# Fitting a minibinder to a MoaD/ThiS family protein

The site on this MoaD/ThiS family protein from Euryarchaeota set a mixed chemical problem. Exposed aromatic and aliphatic side chains lay beside charged residues and loops with accessible backbone, so a binder had to cover greasy surface while accommodating polar groups. All structures and outcomes here are a model's predictions, plausible but untested by experiment.

Target sequence: MLSQFFHLSEEDKIKIKVKLSAYYREIVGKKELNMELKEKITVNELMKMLVAEYPKLSEFTDYTMILLNHVYSDGTELIEDGDEIALFPPLDGG

Starting binder: NSLEEELLRRVERLAGEVLASIPKEEGFSPEEIKEGKRLSARILGRIAEEFPEIKITDKMIKAMFKNVLKMSKKYTPEEIEKIHMDTLRELR

A model of the two together, with the target as the first chain:
Amino acid sequence: MLSQFFHLSEEDKIKIKVKLSAYYREIVGKKELNMELKEKITVNELMKMLVAEYPKLSEFTDYTMILLNHVYSDGTELIEDGDEIALFPPLDGG
Amino acid sequence: NSLEEELLRRVERLAGEVLASIPKEEGFSPEEIKEGKRLSARILGRIAEEFPEIKITDKMIKAMFKNVLKMSKKYTPEEIEKIHMDTLRELR
């Protein structure tokens, strides 16, 4: 109930982990990103942010599967504080 | 194995929805579709056995089948399975 009233607060930052493997790790240069979000966004909105930062990711988004806390996401879920997002699988590994 | 067969039945029930979402210019032959369903069920079965923390939902099944079909244009079935399993192992 109380969490339903939180949308924006300067002190209520959302901290998430994005885990990257194979080709995504090569593009980003890290196997993990620790990100801080100023507001709740959807998984789709997070992917748009990542693509804006790393444009090469756009070549693979059509067949990337996303796990939100080990559960497949179709992109519509809101991201909460402490969430773990894994990008799976990237193609054309090297 | 019986898990793979159960997953194949789920893939078959969901396949029409996935195929309807694919542009006609990206069409697949009946044999490619049949092989894609079998490979999807195999990969999902291996995921369920090796990664019990990952739930095999209908959404995931549909995504896997669509992904396997797309990858089959470039990769062999063995490569597709290996890529999925290796990628998940890396994320652990």

In the starting design, binder helix 3 lay across the target's Tyr63, Met65 and Tyr72, while helix 4 covered the target's Phe88 and Pro89 and reached Lys19 to Arg25. Each mutant was made from, and compared with, the best design so far, called the incumbent. All mutations were in the binder.

## The contact face of helix 4

Glu90Arg was predicted to weaken binding greatly. The glutamate had packed against the target's Ser21, hydrogen-bonded to the Ala22 backbone and formed a salt bridge with Arg25. Arginine kept no stable contact, probably because it could not accept that hydrogen bond and carried the same charge as Arg25.

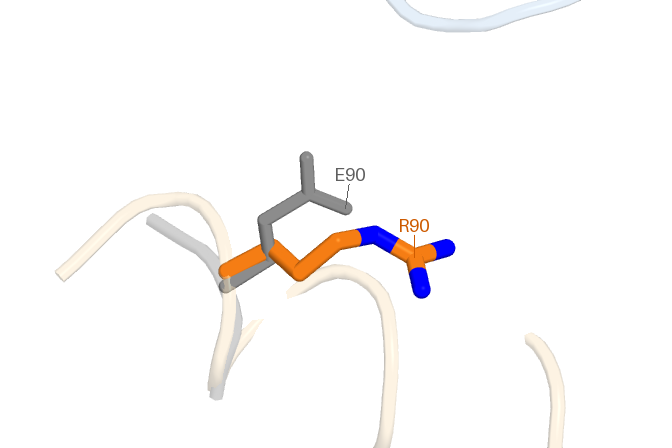
Glu90Arg, with the old side chain (gray) overlaid on the pose of the new one (orange); target residues, blue in these close-ups, are too distant to be drawn. These views use one predicted model apiece and draw its polar contacts as dashes; the text counts only contacts that most of the models share.

With Ile83Asp, predicted affinity decreased sharply. Isoleucine had only grazed the target's Pro89 and Pro90. Aspartate lay against the target's Leu91, the binder shifted, and its Glu90 lost Ser21 and Ala22. A charge was probably costly beside this nonpolar loop.

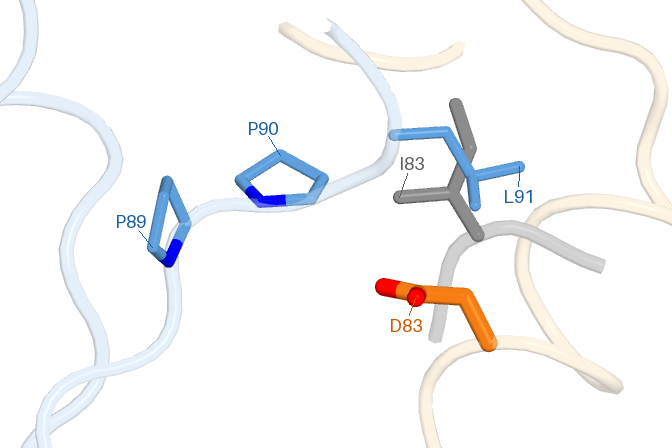
Ile83Asp beside the target's Pro89, Pro90 and Leu91.

Thr87Gln was far less likely to bind, by the model. Threonine had rested on the target's Phe88 and Pro89, whereas the mutant could not be placed with confidence. The longer side chain may have lacked room, although no reliable contacts were available to show this.

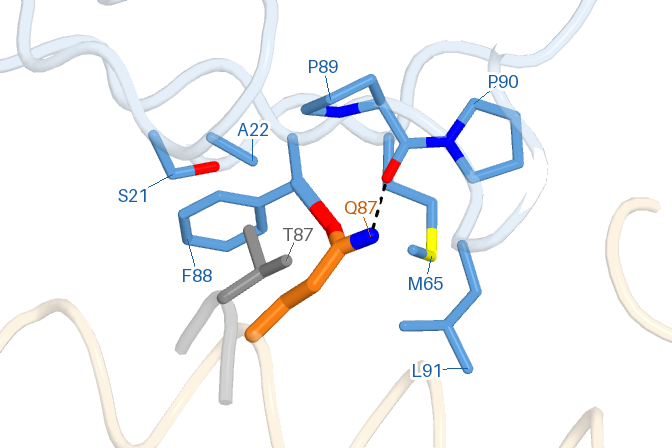
Thr87Gln with nearby target residues, including Ser21, Phe88 and Pro89.

His84Phe was predicted to stabilize the complex and became the incumbent. Histidine had touched the target's Phe88 and Pro89; phenylalanine kept Phe88 and reached Met65, while the binder's Met60 and Met64 drew back from that methionine. A wholly nonpolar ring plausibly suited this greasy patch better than a polar imidazole.

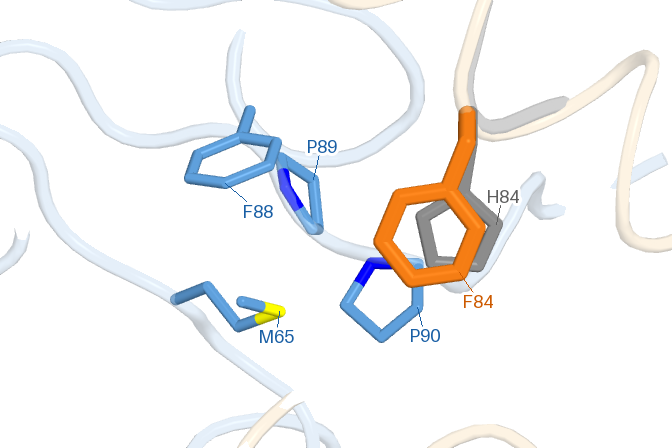
His84Phe among the target's Met65, Phe88, Pro89 and Pro90.

## The loop before helix 3 and the end of helix 4

Ile54Phe decreased predicted affinity. This loop isoleucine had packed on the target's Leu67, and phenylalanine touched both Leu67 and His70. The added contact did not explain the result, though the ring may have fitted less comfortably.

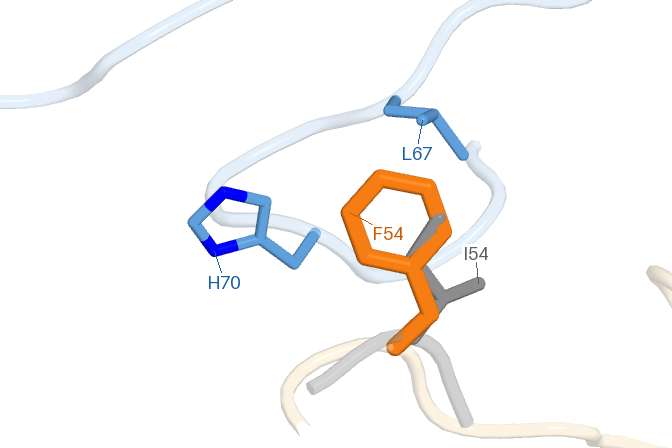
Ile54Phe next to the target's Leu67 and His70.

Leu88Val, in helix 4, was predicted to bind worse. Both side chains met the target's Phe88, but in the mutant the binder's Leu91 lost the target's Leu20, while helix 3 gained contacts. Valine, shorter and less favorable in helices, may have supported this end poorly.

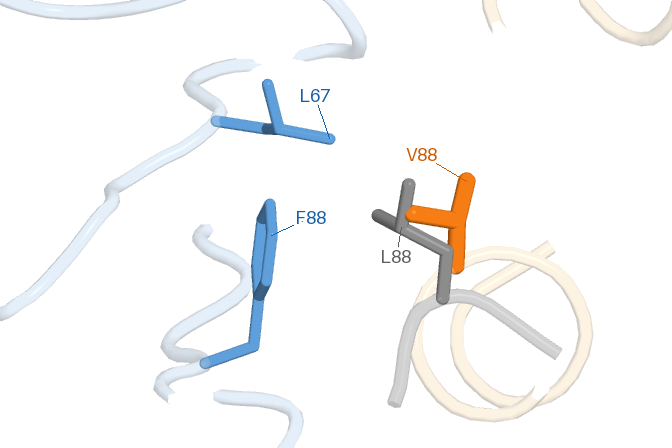
Leu88Val near the target's Leu67 and Phe88.

Glu53Ser + Leu91Ile was predicted to destabilize the complex. In the loop, serine retained glutamate's packing on the target's His70 and added a hydrogen bond. On helix 4, leucine had nestled among the target's Lys19, Leu20, Ser21, Ala86 and Phe88, and isoleucine missed Leu20. Branching near the backbone may have spoiled the fit, but neither mutation was tested alone.

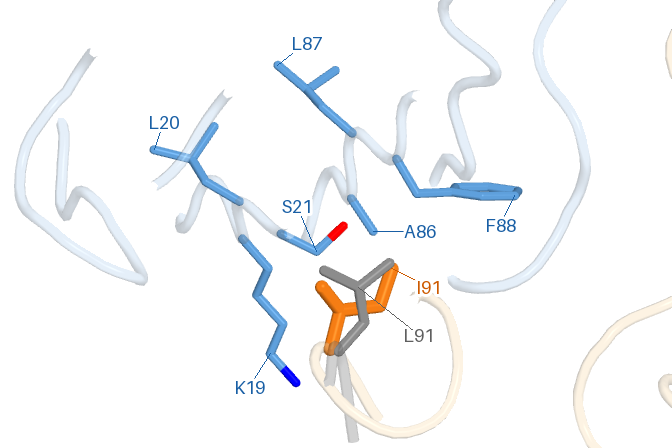
Leu91Ile with the target's Lys19 to Ser21 and Ala86 to Phe88.

For Phe84Ile + Leu91Met, the model predicted much weaker binding. Isoleucine kept the target's Phe88 but lost Met65. Methionine preserved the backbone hydrogen bond to the target's Lys19, yet packed only on Ser21 and Leu87. Both positions covered less of the hydrophobic patch, so either could have been responsible.

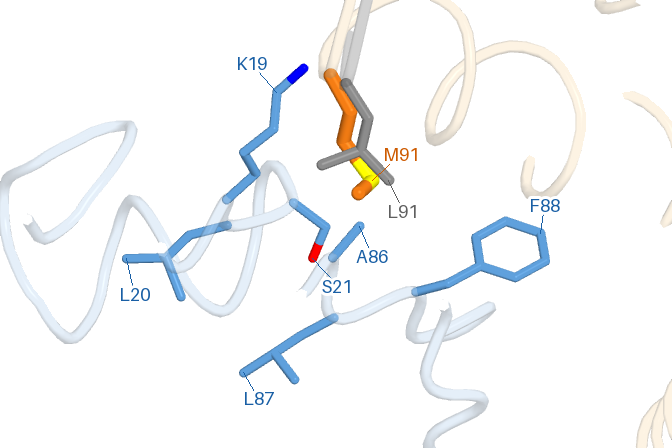
Leu91Met beside target residues including Lys19, Ser21 and Leu87.

## Across the two helices

Met71Phe + Thr87Asn left predicted affinity essentially unchanged, and the incumbent stayed. Methionine on helix 3 had lacked a lasting contact, while phenylalanine reached the target's Pro90 and Leu91. Threonine only brushed the target in the incumbent; asparagine hydrogen-bonded to the target's Ser21 and packed on Pro89. These extra contacts brought no net benefit.

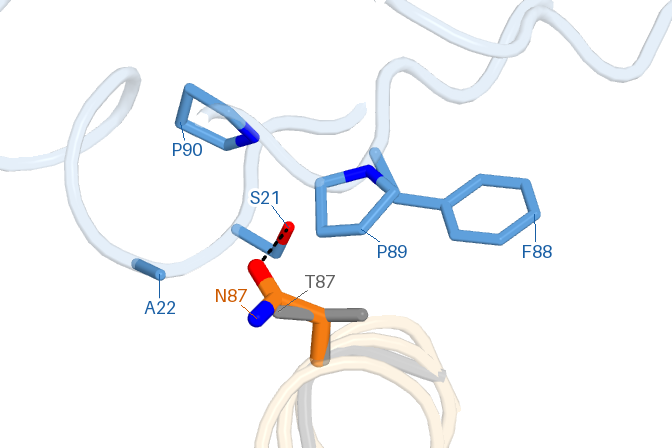
Thr87Asn with the target's Ser21, Ala22 and Phe88 to Pro90.

Met64Leu + Thr87Ser increased predicted affinity, and both mutations were carried forward. Leucine on helix 3, like methionine, merely skimmed the target's Met65. Serine settled against the target's Phe88, which threonine had been touching only lightly. Removing a methyl group may have let helix 4 sit more comfortably, but the gain could be credited only to the pair.

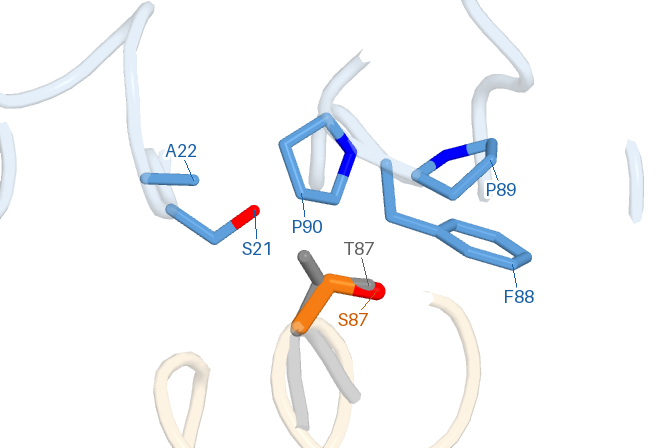
Thr87Ser near the target's Ser21, Ala22 and Phe88 to Pro90.

## The flanking loop and the helix ends

Ile54Ser was predicted to destabilize the complex severely. Serine exchanged isoleucine's packing on the target's Leu67 for a hydrogen bond to the His70 backbone, and the binder's Lys55 lost its own backbone bond to His70. Taken with the phenylalanine result, this suggested a need for a medium-sized hydrophobic side chain.

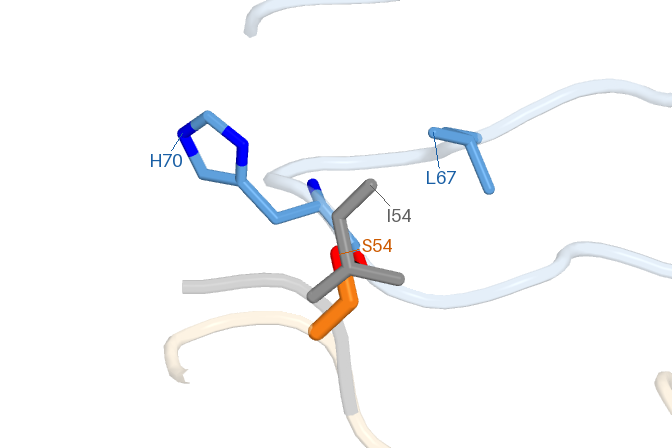
Ile54Ser next to the target's Leu67 and His70.

The model rated Leu91His less likely to bind. Histidine kept most of leucine's partners and hydrogen-bonded to the target's Leu87 backbone, but lost Phe88. Elsewhere, the backbone bond from the binder's Lys55 to the target's His70 disappeared. The new polar contact apparently could not replace leucine's hydrophobic fit.

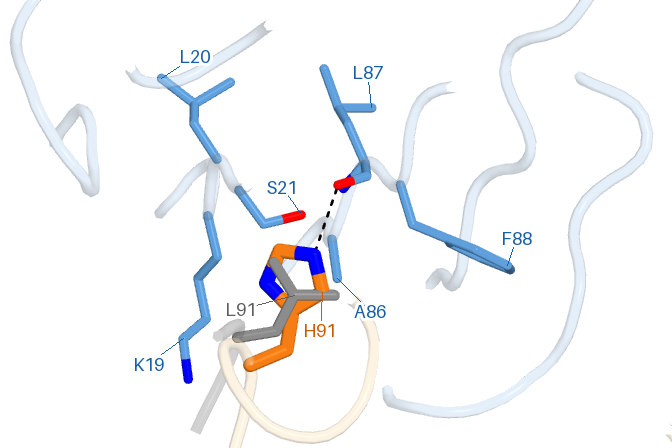
Leu91His with the target's Lys19 to Ser21 and Ala86 to Phe88.

Lys70Glu, on helix 3, made no appreciable difference to predicted binding and was not retained. Lysine had packed on the target's Tyr63, which glutamate scarcely reached. Tolerance of a charge reversal suggested that this position contributed little in that design.

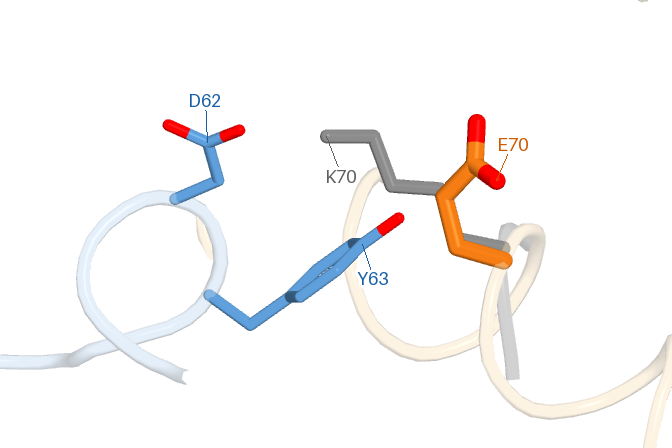
Lys70Glu beside the target's Asp62 and Tyr63.

Ser87Leu + Leu91Val brought a large decrease in predicted affinity. The new leucine met the target's Pro89 instead of Phe88, and the binder's Phe84 also lost Phe88. Valine kept the old leucine's packing partners but not its backbone hydrogen bond to the target's Lys19. Crowding at 87, shortening at 91, or both may have unseated the helix.

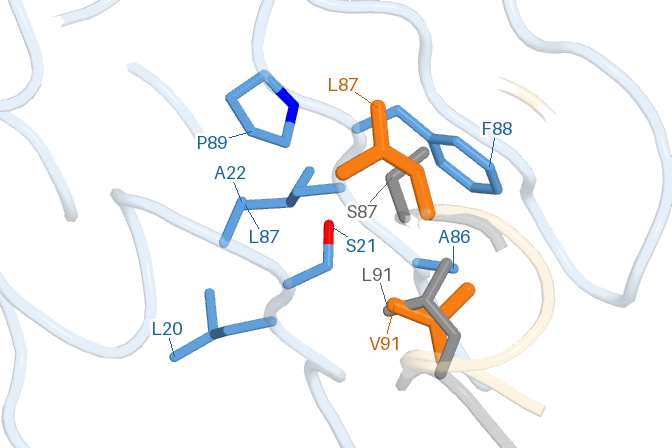
Ser87Leu + Leu91Val with target residues including Leu20, Ser21, Phe88 and Pro89.

## Helix 3 and the binder's C-terminus

Asn67Leu was predicted to strengthen binding and became the incumbent. Asparagine had hovered near the target's Asp62, Tyr63 and Met65, whereas leucine packed on Tyr63, Met65 and Pro89. The binder's Leu64 also engaged Met65, and its Lys70 hydrogen-bonded to the target's Asp62 backbone. Leucine probably filled a nonpolar hollow that the amide had matched poorly.

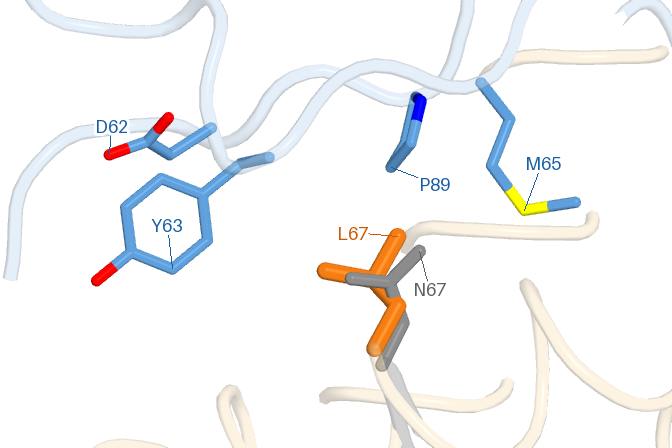
Asn67Leu among the target's Asp62, Tyr63, Met65 and Pro89.

Arg92Met was predicted to bind far worse. The terminal arginine had made only glancing contact with the target's Lys19. Methionine instead packed on the target's His70, and the binder's Lys55 and Lys70 lost their hydrogen bonds to the target backbone. It may have disturbed the neighboring loop, though the contacts did not fully explain so large an effect.

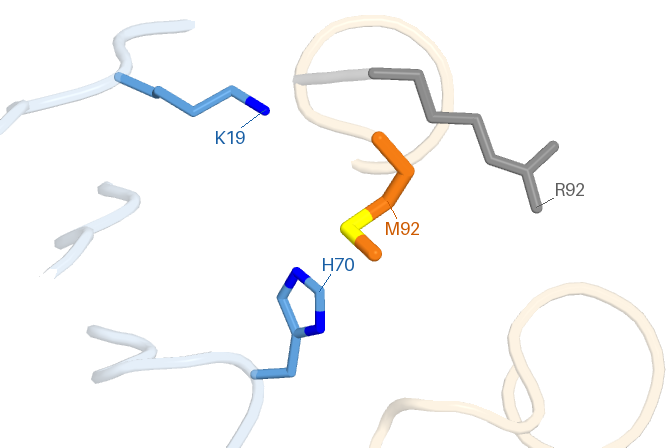
Arg92Met with the target's Lys19 and His70.

## What this target wants from a binder

The best design carried Met64Leu + Asn67Leu + His84Phe + Thr87Ser. It had a confidently modelled interface and was predicted to bind far better than the start.

Final binder: NSLEEELLRRVERLAGEVLASIPKEEGFSPEEIKEGKRLSARILGRIAEEFPEIKITDKMIKALFKLVLKMSKKYTPEEIEKIFMDSLRELR

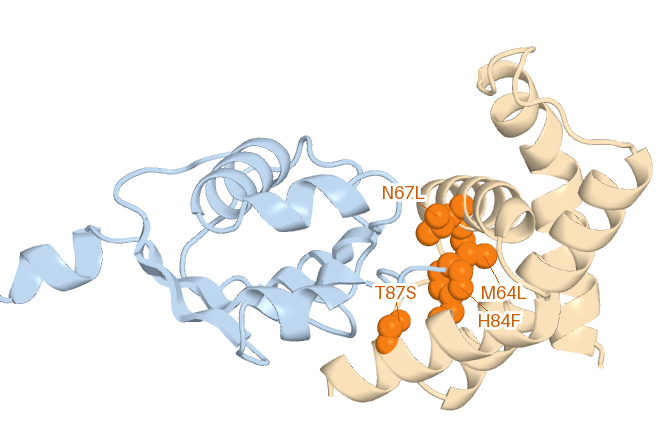
The final complex, with the target in pale blue, the binder in pale orange and the side chains that differ from the start as orange spheres.

The predictions favored a well-fitted hydrophobic center: binder Leu67 and Phe84 over the target's Tyr63, Met65, Phe88 and Pro89, with binder Leu88 against Phe88 and Leu91 between Leu20 and Phe88. Binder Ile54 on the target's Leu67 and Ile83 beside Pro89 extended that surface. Position 87 appeared to suit a compact residue, with serine favored in combination with Leu64.

At the rim, the model preferred binder Glu90 near the target's Ala22 and Arg25, and arginine over methionine at 92. The final design also retained backbone bonds to the target's Lys19 and His70, packing on Tyr72, and the salt bridge from binder Lys59 to the target's Asp74, although position 59 was never varied.

The predictions argued against arginine at binder position 90, aspartate at 83, long side chains at 87, valine at 88 and the replacements tried at 54 and 91. New hydrogen bonds did not compensate for lost hydrophobic packing in the modelled complexes.